# A nanobody against the flagellar chaperone FliS

The target is FliS from Psychromonas, a flagellar secretion chaperone. The site combines a loop near its N-terminus with an adjoining, largely hydrophobic helical face.

Target sequence: MRRSLQQYKNSSMNNIEQADPHTLVSLIMQHIQGNLAGAKGAIERKEIENRNTMLTRVIGLIGELQNSLDMEKGGEISTNLYDLYAYMIRRVNQATRHNDAEPLTEVLKLITEIKSGWDGIPLDIRQQYNR

Starting nanobody: DVQLVESGGGLVHPGGSLRLSCAASGRTDSIFAMGWFRQAPGKDREFVAAIILGLGETYYADSVQGRFTISRDNDKNSVYLQMNSLKPEDTAVYYCAALRHVMNISSVSSYKYWGRGTQVTVSS

The predicted pose of the binder on its target:
Amino acid sequence: MRRSLQQYKNSSMNNIEQADPHTLVSLIMQHIQGNLAGAKGAIERKEIENRNTMLTRVIGLIGELQNSLDMEKGGEISTNLYDLYAYMIRRVNQATRHNDAEPLTEVLKLITEIKSGWDGIPLDIRQQYNR
Amino acid sequence: DVQLVESGGGLVHPGGSLRLSCAASGRTDSIFAMGWFRQAPGKDREFVAAIILGLGETYYADSVQGRFTISRDNDKNSVYLQMNSLKPEDTAVYYCAALRHVMNISSVSSYKYWGRGTQVTVSS
């Protein structure tokens, strides 16, 4: 189990060109996706401890995304994302309470859409914005 | 707050190895990443390596990639820097640092918490 979880997460070795906040946020989203997929499998196999471990990680990582939002400069967009992340956390908690994978499928679809938008920001805009 | 204590420095011949340790204490549950920086006499502090504690993702400066390995101990709030194939240009004071928020992981200015440093000397 332990080796499977580490392989599943696919942690990697990175250089300084990947150390920027935009790439770090994308990496956090990638880990959320992996832990959601793993937790869905754990629910199906009735592996309660593994489910809890992975979903606790998901909740923590969504919290990191919330903490990365600039509520002052982002205005309504940052507020809407904050609320969406909060909704996602509530759905993850519902999956835990009911041992139900359907809320995780919904959260996985949501984070995948958010990540697609995040990753689509052109590099020149990223560098200009991150100053 | 967070306090960081480095250990493991010393004198070693070129080609040798050292393992640095950094123990974190205080409010360690809010640390996003921990890293190592180094400062040679007369030079600015430069990035060496970092690890995101919750993810296990590691980052390396080009000058140390393939020779140094950063790792963590989940149970002890500690990170380690295994330094192999040491060169005289690796001679520096090595500092442990901690970062609470998603910021540039290789930038000195991202890190708010610092240890006192440990001397590494690579000499014939």
């Amino acid at each position: 189990m332990r080796r499977s979880l580490q392989q599943y997460k696919n942690s990697s070795m990175n250089n300084i060109e990947q150390a920027d906040p935009h790439t770090l946020v994308s990496l956090i989203m990638q880990h959320i996706q992996g832990n959601l997929a793993g937790a869905k499998g754990a629910i199906e196999r009735k592996e309660i401890e593994n489910r809890n471990t992975m979903l606790t990680r998901v909740i923590g990582l969504i919290g990191e995304l919330q903490n990365s939002l600039d509520m002052e400069k982002g205005g309504e967009i940052s507020t809407n994302l904050y609320d969406l992340y909060a909704y996602m956390i509530r759905r993850v908690n519902q999956a835990t309470r009911h041992n139900d994978a359907e809320p995780l499928t919904e959260v996985l679809k949501l984070i995948t859409e958010i990540k697609s938008g995040w990753d689509g920001i052109p590099l020149d805009i990223r560098q200009q914005y991150n100053r | 707050d967070v306090q960081l204590v480095e250990s493991g420095g010393g004198l070693v011949h070129p080609g040798g190895s050292l393992r640095l340790s950094c123990a974190a204490s205080g409010r360690t549950d809010s640390i996003f990443a921990m890293g190592w920086f180094r400062q040679a006499p007369g030079k600015d502090r430069e990035f060496v390596a970092a690890i995101i504690l919750g993810l296990g993702e590691t980052y390396y400066a080009d000058s140390v990639q393939g020779r140094f390995t950063i790792s963590r101990d989940n149970d002890k709030n500690s990170v380690y820097l295994q330094m192999n194939s040491l060169k005289p240009e690796d001679t520096a004071v090595y500092y442990c640092a901690a970062l609470r928020h998603v910021m540039n992981i290789s930038s000195v200015s991202s890190y708010k918490y610092w240890g006192r440093g440990t001397q590494v000397t690579v000499s014939s």

Both chains are numbered sequentially, without an antibody numbering scheme. All structures and outcomes here are computed; none is measured. Each mutant is built on the best design so far, called the reference, and compared with it. Replacements are always in the nanobody.

## CDR2 and its neighbours along the target loop

The first mutant, E57T in CDR2 with V102R in CDR3, ranks far lower than the starting design. In the reference, E57 hydrogen-bonds to target S12, N14 and H31, while V102 rests on target P21 and L24. The mutant yields no reliable pose, but removing a hydrogen-bonding acid and putting a charge on a nonpolar patch are both plausible costs.

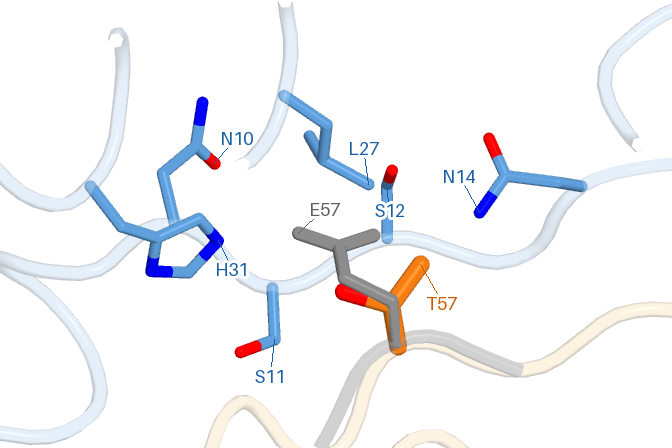
E57T near target S12, N14 and H31, overlaid on the reference pose, with the old side chain gray, the new one orange and target residues blue. Throughout, dashed lines are the polar contacts of just the one model drawn; a bond that most other predictions lack is treated as absent in the text.

Y59L in CDR2 with I105F in CDR3 is predicted to be strongly deleterious. Y59 normally spans target N14, Q18, A19 and L24, and I105 pairs its backbone with target A19. Leucine lacks tyrosine's broad face and phenylalanine may crowd the pairing, although the complex is too uncertain to tell.

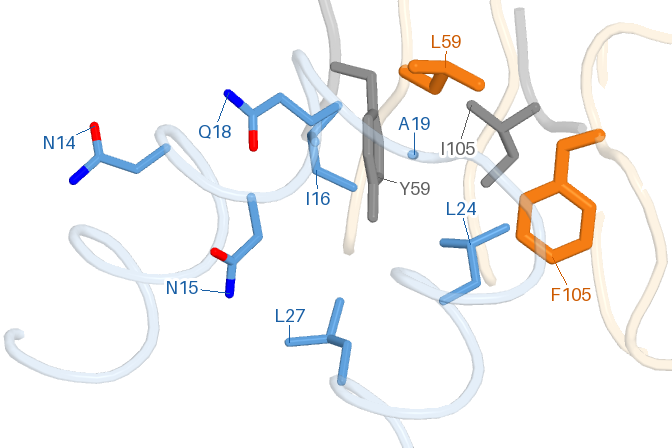
Y59L and I105F with target N14, Q18, A19 and L24.

Combining F32L in CDR1 with Y59H makes predicted binding much weaker. F32 lies against target I28 in the reference. Both replacements shrink an aromatic contact, which may explain why no convincing complex emerges.

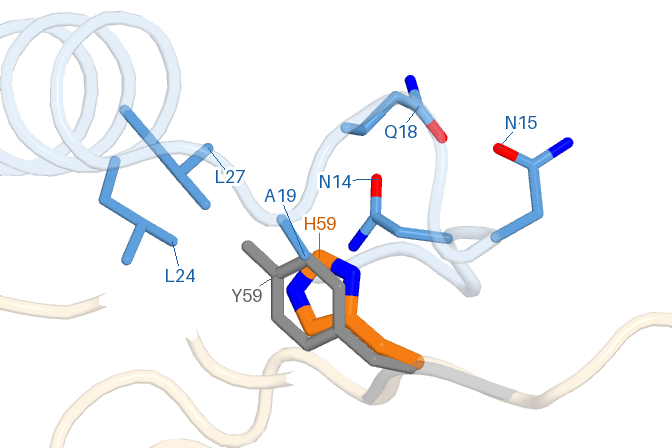
Y59H overlaid on the reference pose, near target N14, Q18, A19 and L24.

With E57W and the CDR3 replacement N104R, predicted affinity is far lower. Tryptophan cannot reproduce the glutamate's hydrogen bonds, and arginine is much longer than the asparagine that touches target A19. Either could matter, as the model offers no dependable arrangement.

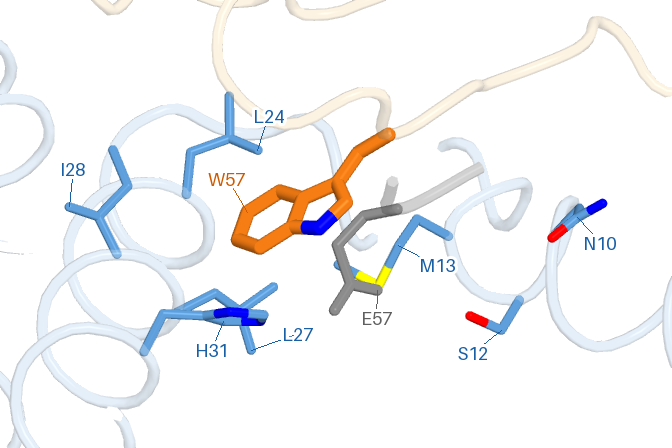
E57W with target S12, L27 and H31.

E57T with T58I, adjacent in CDR2, ranks lower. T57 still touches target L27 but loses the glutamate's hydrogen bonds, and I58 only grazes target N14, where T58 paired its backbone with target S12 and N14. Framework Y60 also lets go of target M13 and N14, and N104 leaves target A19. The loop appears to peel away from CDR2.

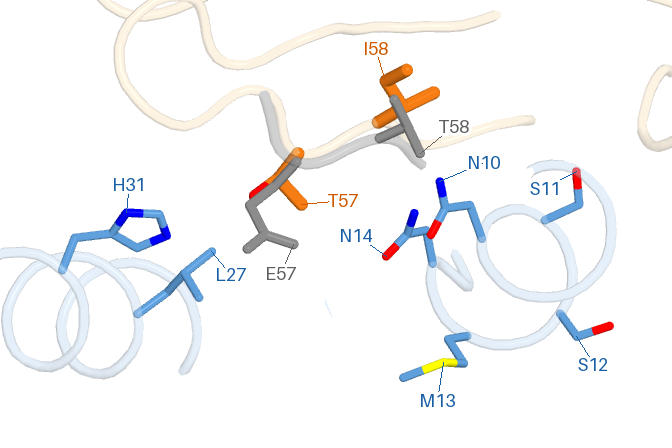
E57T and T58I with target S12, M13, N14 and L27.

Y59Q with N104M is predicted to be very harmful. Glutamine is polar but offers no ring to cover target A19 and L24, and methionine removes the amide beside target A19. Without a trustworthy pose, the explanation stays tentative.

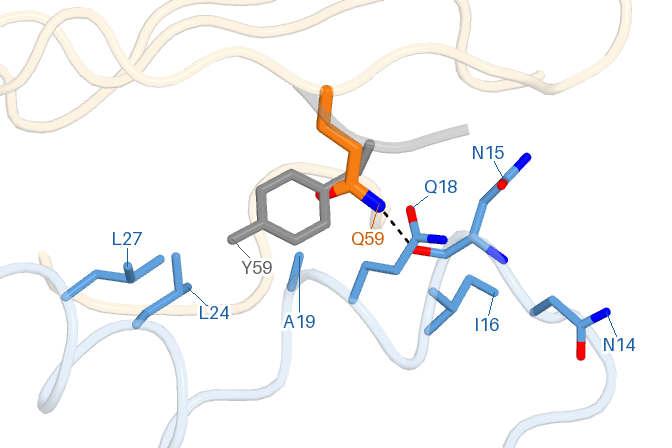
Y59Q with target N14, Q18, A19 and L24.

## CDR3 and the helical face

V102I with S106A, both in CDR3, is predicted to be beneficial and becomes the reference. I102 keeps valine's contacts with target P21 and L24 and extends to target V25, I28 and S68. A106 sits against target I16, as serine did. Fuller coverage of the hydrophobic face is the likely reason, though neither replacement is tested alone.

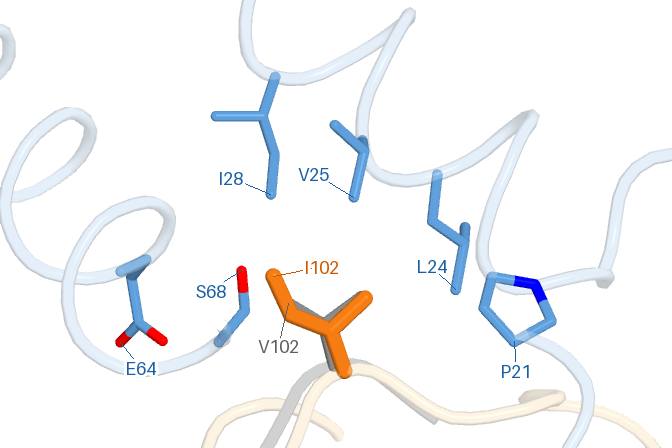
V102I with target P21, L24, V25, I28 and S68.

Predicted binding is far weaker for L55Q with E57P, both in CDR2. L55 nestles among target L27, I28, H31 and L61, a poor setting for a polar amide. Proline removes the acid at 57 and constrains the backbone. These are inferences from the reference, since the mutant cannot be placed reliably.

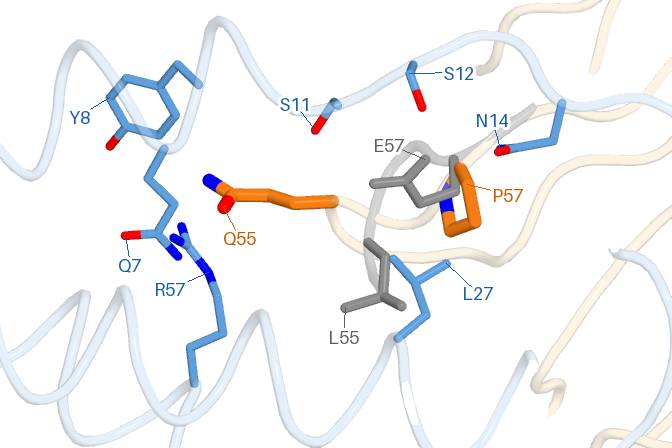
L55Q and E57P overlaid on the reference pose, near target S11, S12, N14 and L27.

## CDR1 and the contacts around target A19

F32H with I105M ranks far lower. Histidine brings polarity to the contact with target I28, and methionine swaps a branched side chain for a flexible one at target A19. No well-defined complex shows which matters more.

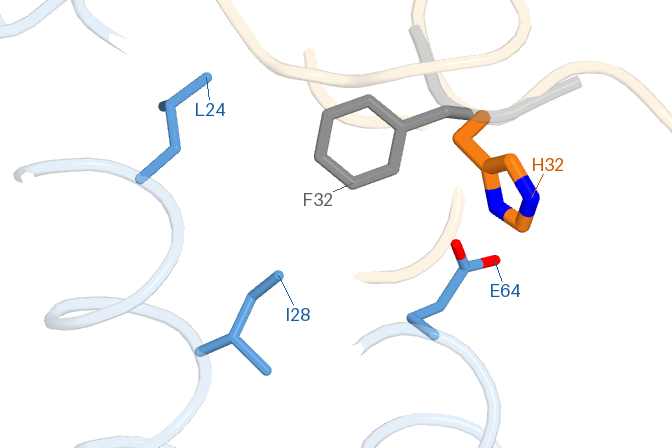
F32H overlaid on the reference pose, near target L24, I28 and E64.

Pairing F32H with N104I is predicted to be strongly deleterious. Isoleucine ought to suit a contact with target A19, yet the pose is again unresolved. Suspicion falls on the shared histidine, without clearing its partners.

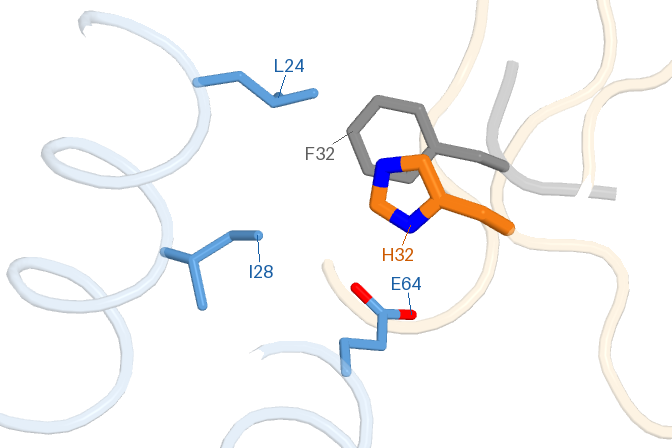
F32H with target L24, I28 and E64.

T58H with I105L is predicted to be neutral, so the reference stays. H58 merely brushes target M13 and N14, giving up threonine's backbone pairing, and N104 leaves target A19. L105 keeps the backbone bond to target A19 and leans on target L24 instead. Losses and gains may cancel, so the pairing at 58 does not look indispensable.

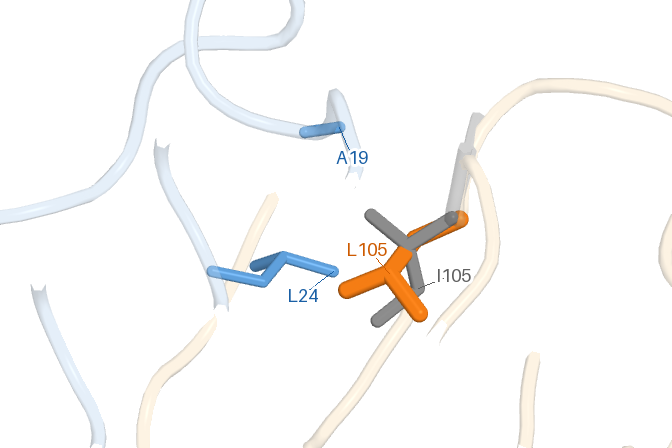
I105L with target A19 and L24.

## CDR2 against the helices

For L55H with A106F, predicted affinity is much lower. Histidine places a polar ring in leucine's mostly nonpolar niche, and phenylalanine adds bulk where small residues have met target I16. Both are plausible penalties, but there is no credible pose to inspect.

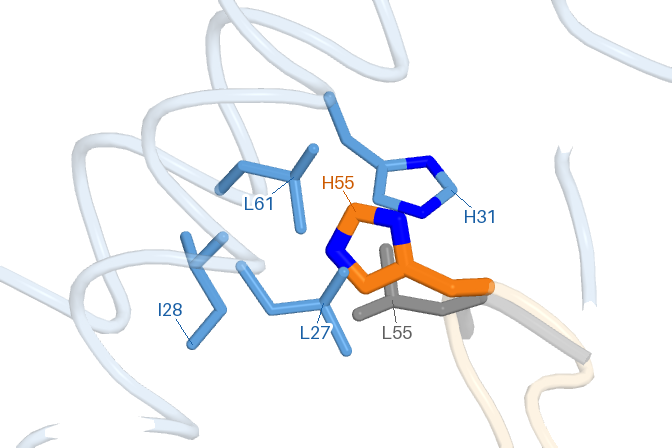
L55H overlaid on the reference pose, near target L27, I28, H31 and L61.

L55I with H101K in CDR3 ranks higher and is carried forward. I55 retains target L27, H31 and L61 but loses target I28 and the backbone bond to target S11. K101 only skims target N67 and S68, where histidine had no steady contact. Meanwhile I102 gains packing on target L65 and a backbone hydrogen bond to target S68. The local contacts explain little, so the benefit may come from CDR3 settling differently.

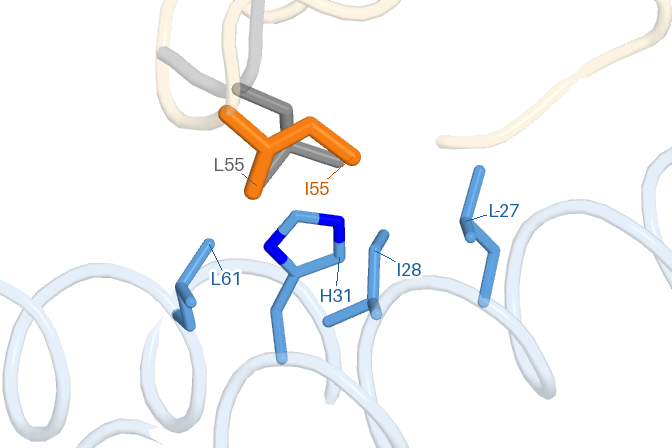
L55I with target L27, I28, H31 and L61.

G54S with E57D, both in CDR2, gives stronger predicted binding and becomes the reference. Glycine had no steady contact, whereas S54 hydrogen-bonds to target E64. D57 keeps the bond to target N14 and touches target S11 instead of L27, while I55 trades target L61 for I28. Adding a hydroxyl while preserving the acid may account for the gain.

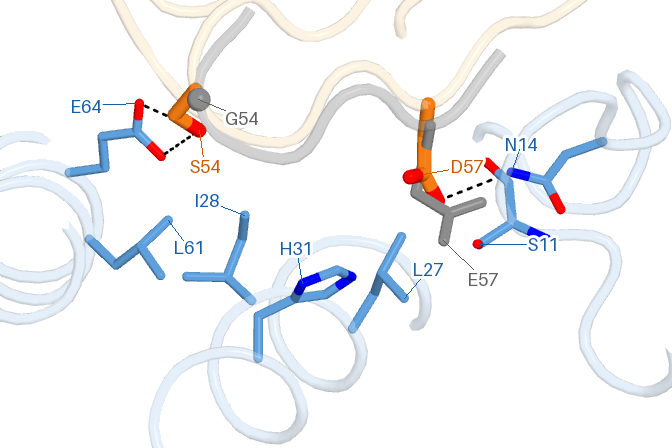
G54S and E57D with target S11, N14, L27 and E64.

## Around target I28 and E64

F32H with D57H is predicted to be harmful. H32 hydrogen-bonds to target E64 but gives up phenylalanine's packing on target I28 and E64. H57 touches target L27 and loses the bond to target N14, and the R100 backbone in CDR3 releases target N67. New contacts elsewhere, including Y60 to target N15, apparently fail to compensate.

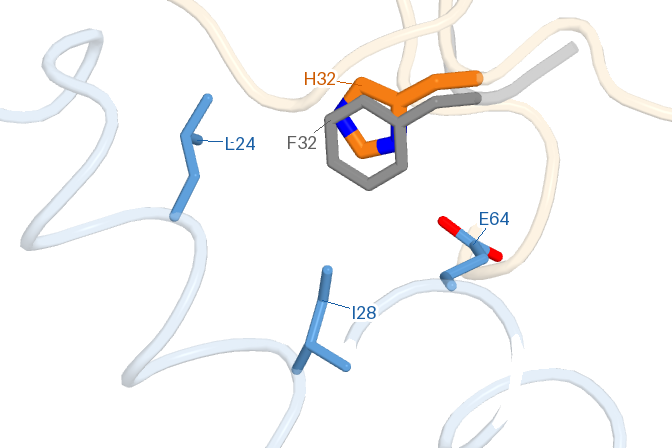
F32H with target L24, I28 and E64.

Y59R with I102Y ranks far lower. R59 bonds to the backbone of target Q18 but abandons target N14 and L24. Y102 gains target I28 and a hydrogen bond to target E64, while losing target L24, L65 and the backbone bond to S68. F32 and R100 also lose their contacts, suggesting that the new side chains disturb the wider fit.

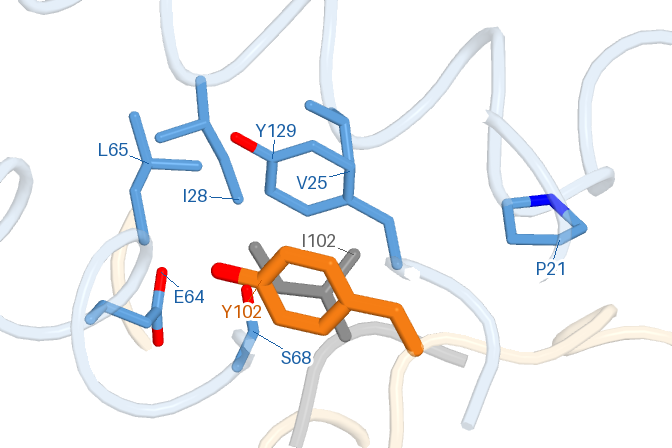
I102Y with target V25, I28, E64, L65 and S68.

## The whole interface

The best design carries G54S, L55I, E57D, H101K, V102I and S106A. It ranks far higher than the start, and its interface is predicted with confidence.

Final nanobody: DVQLVESGGGLVHPGGSLRLSCAASGRTDSIFAMGWFRQAPGKDREFVAAIILSIGDTYYADSVQGRFTISRDNDKNSVYLQMNSLKPEDTAVYYCAALRKIMNIASVSSYKYWGRGTQVTVSS

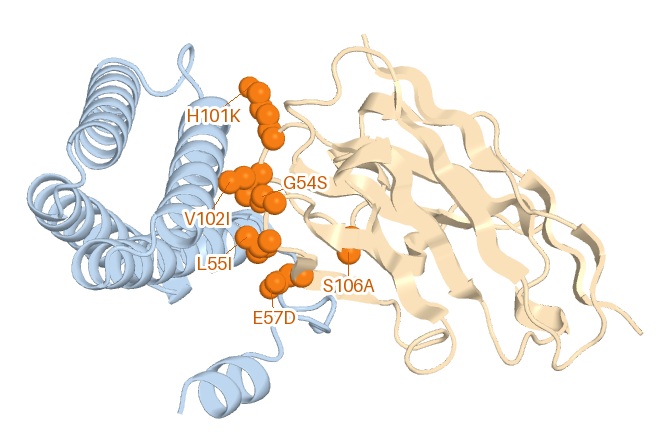
The final complex, with the target pale blue, the nanobody pale orange and side chains that differ from the start as orange spheres.

Because replacements come in pairs, each preference is an inference. On the helical face, the predictions favor branched aliphatic residues: I55 against target L27, I28 and H31, and I102 against target L24, V25, L65 and S68. F32 covers target I28 and E64, and S54 offers target E64 a hydroxyl.

Along the loop, they favor an acid at 57 for target N14 and tyrosine at 59 across target N14, Q18, A19 and L24; every mutant giving up either ranks lower. Isoleucine or leucine at 105 supports backbone pairing with target A19, with N104 alongside. A small residue at 106 joins framework F47 against target I16. T58 pairs with the loop backbone but allows some latitude.

The predictions argue against polar residues at 32 and 55, arginine or tyrosine at 102, bulk at 106, and trading broad hydrophobic packing for an isolated hydrogen bond.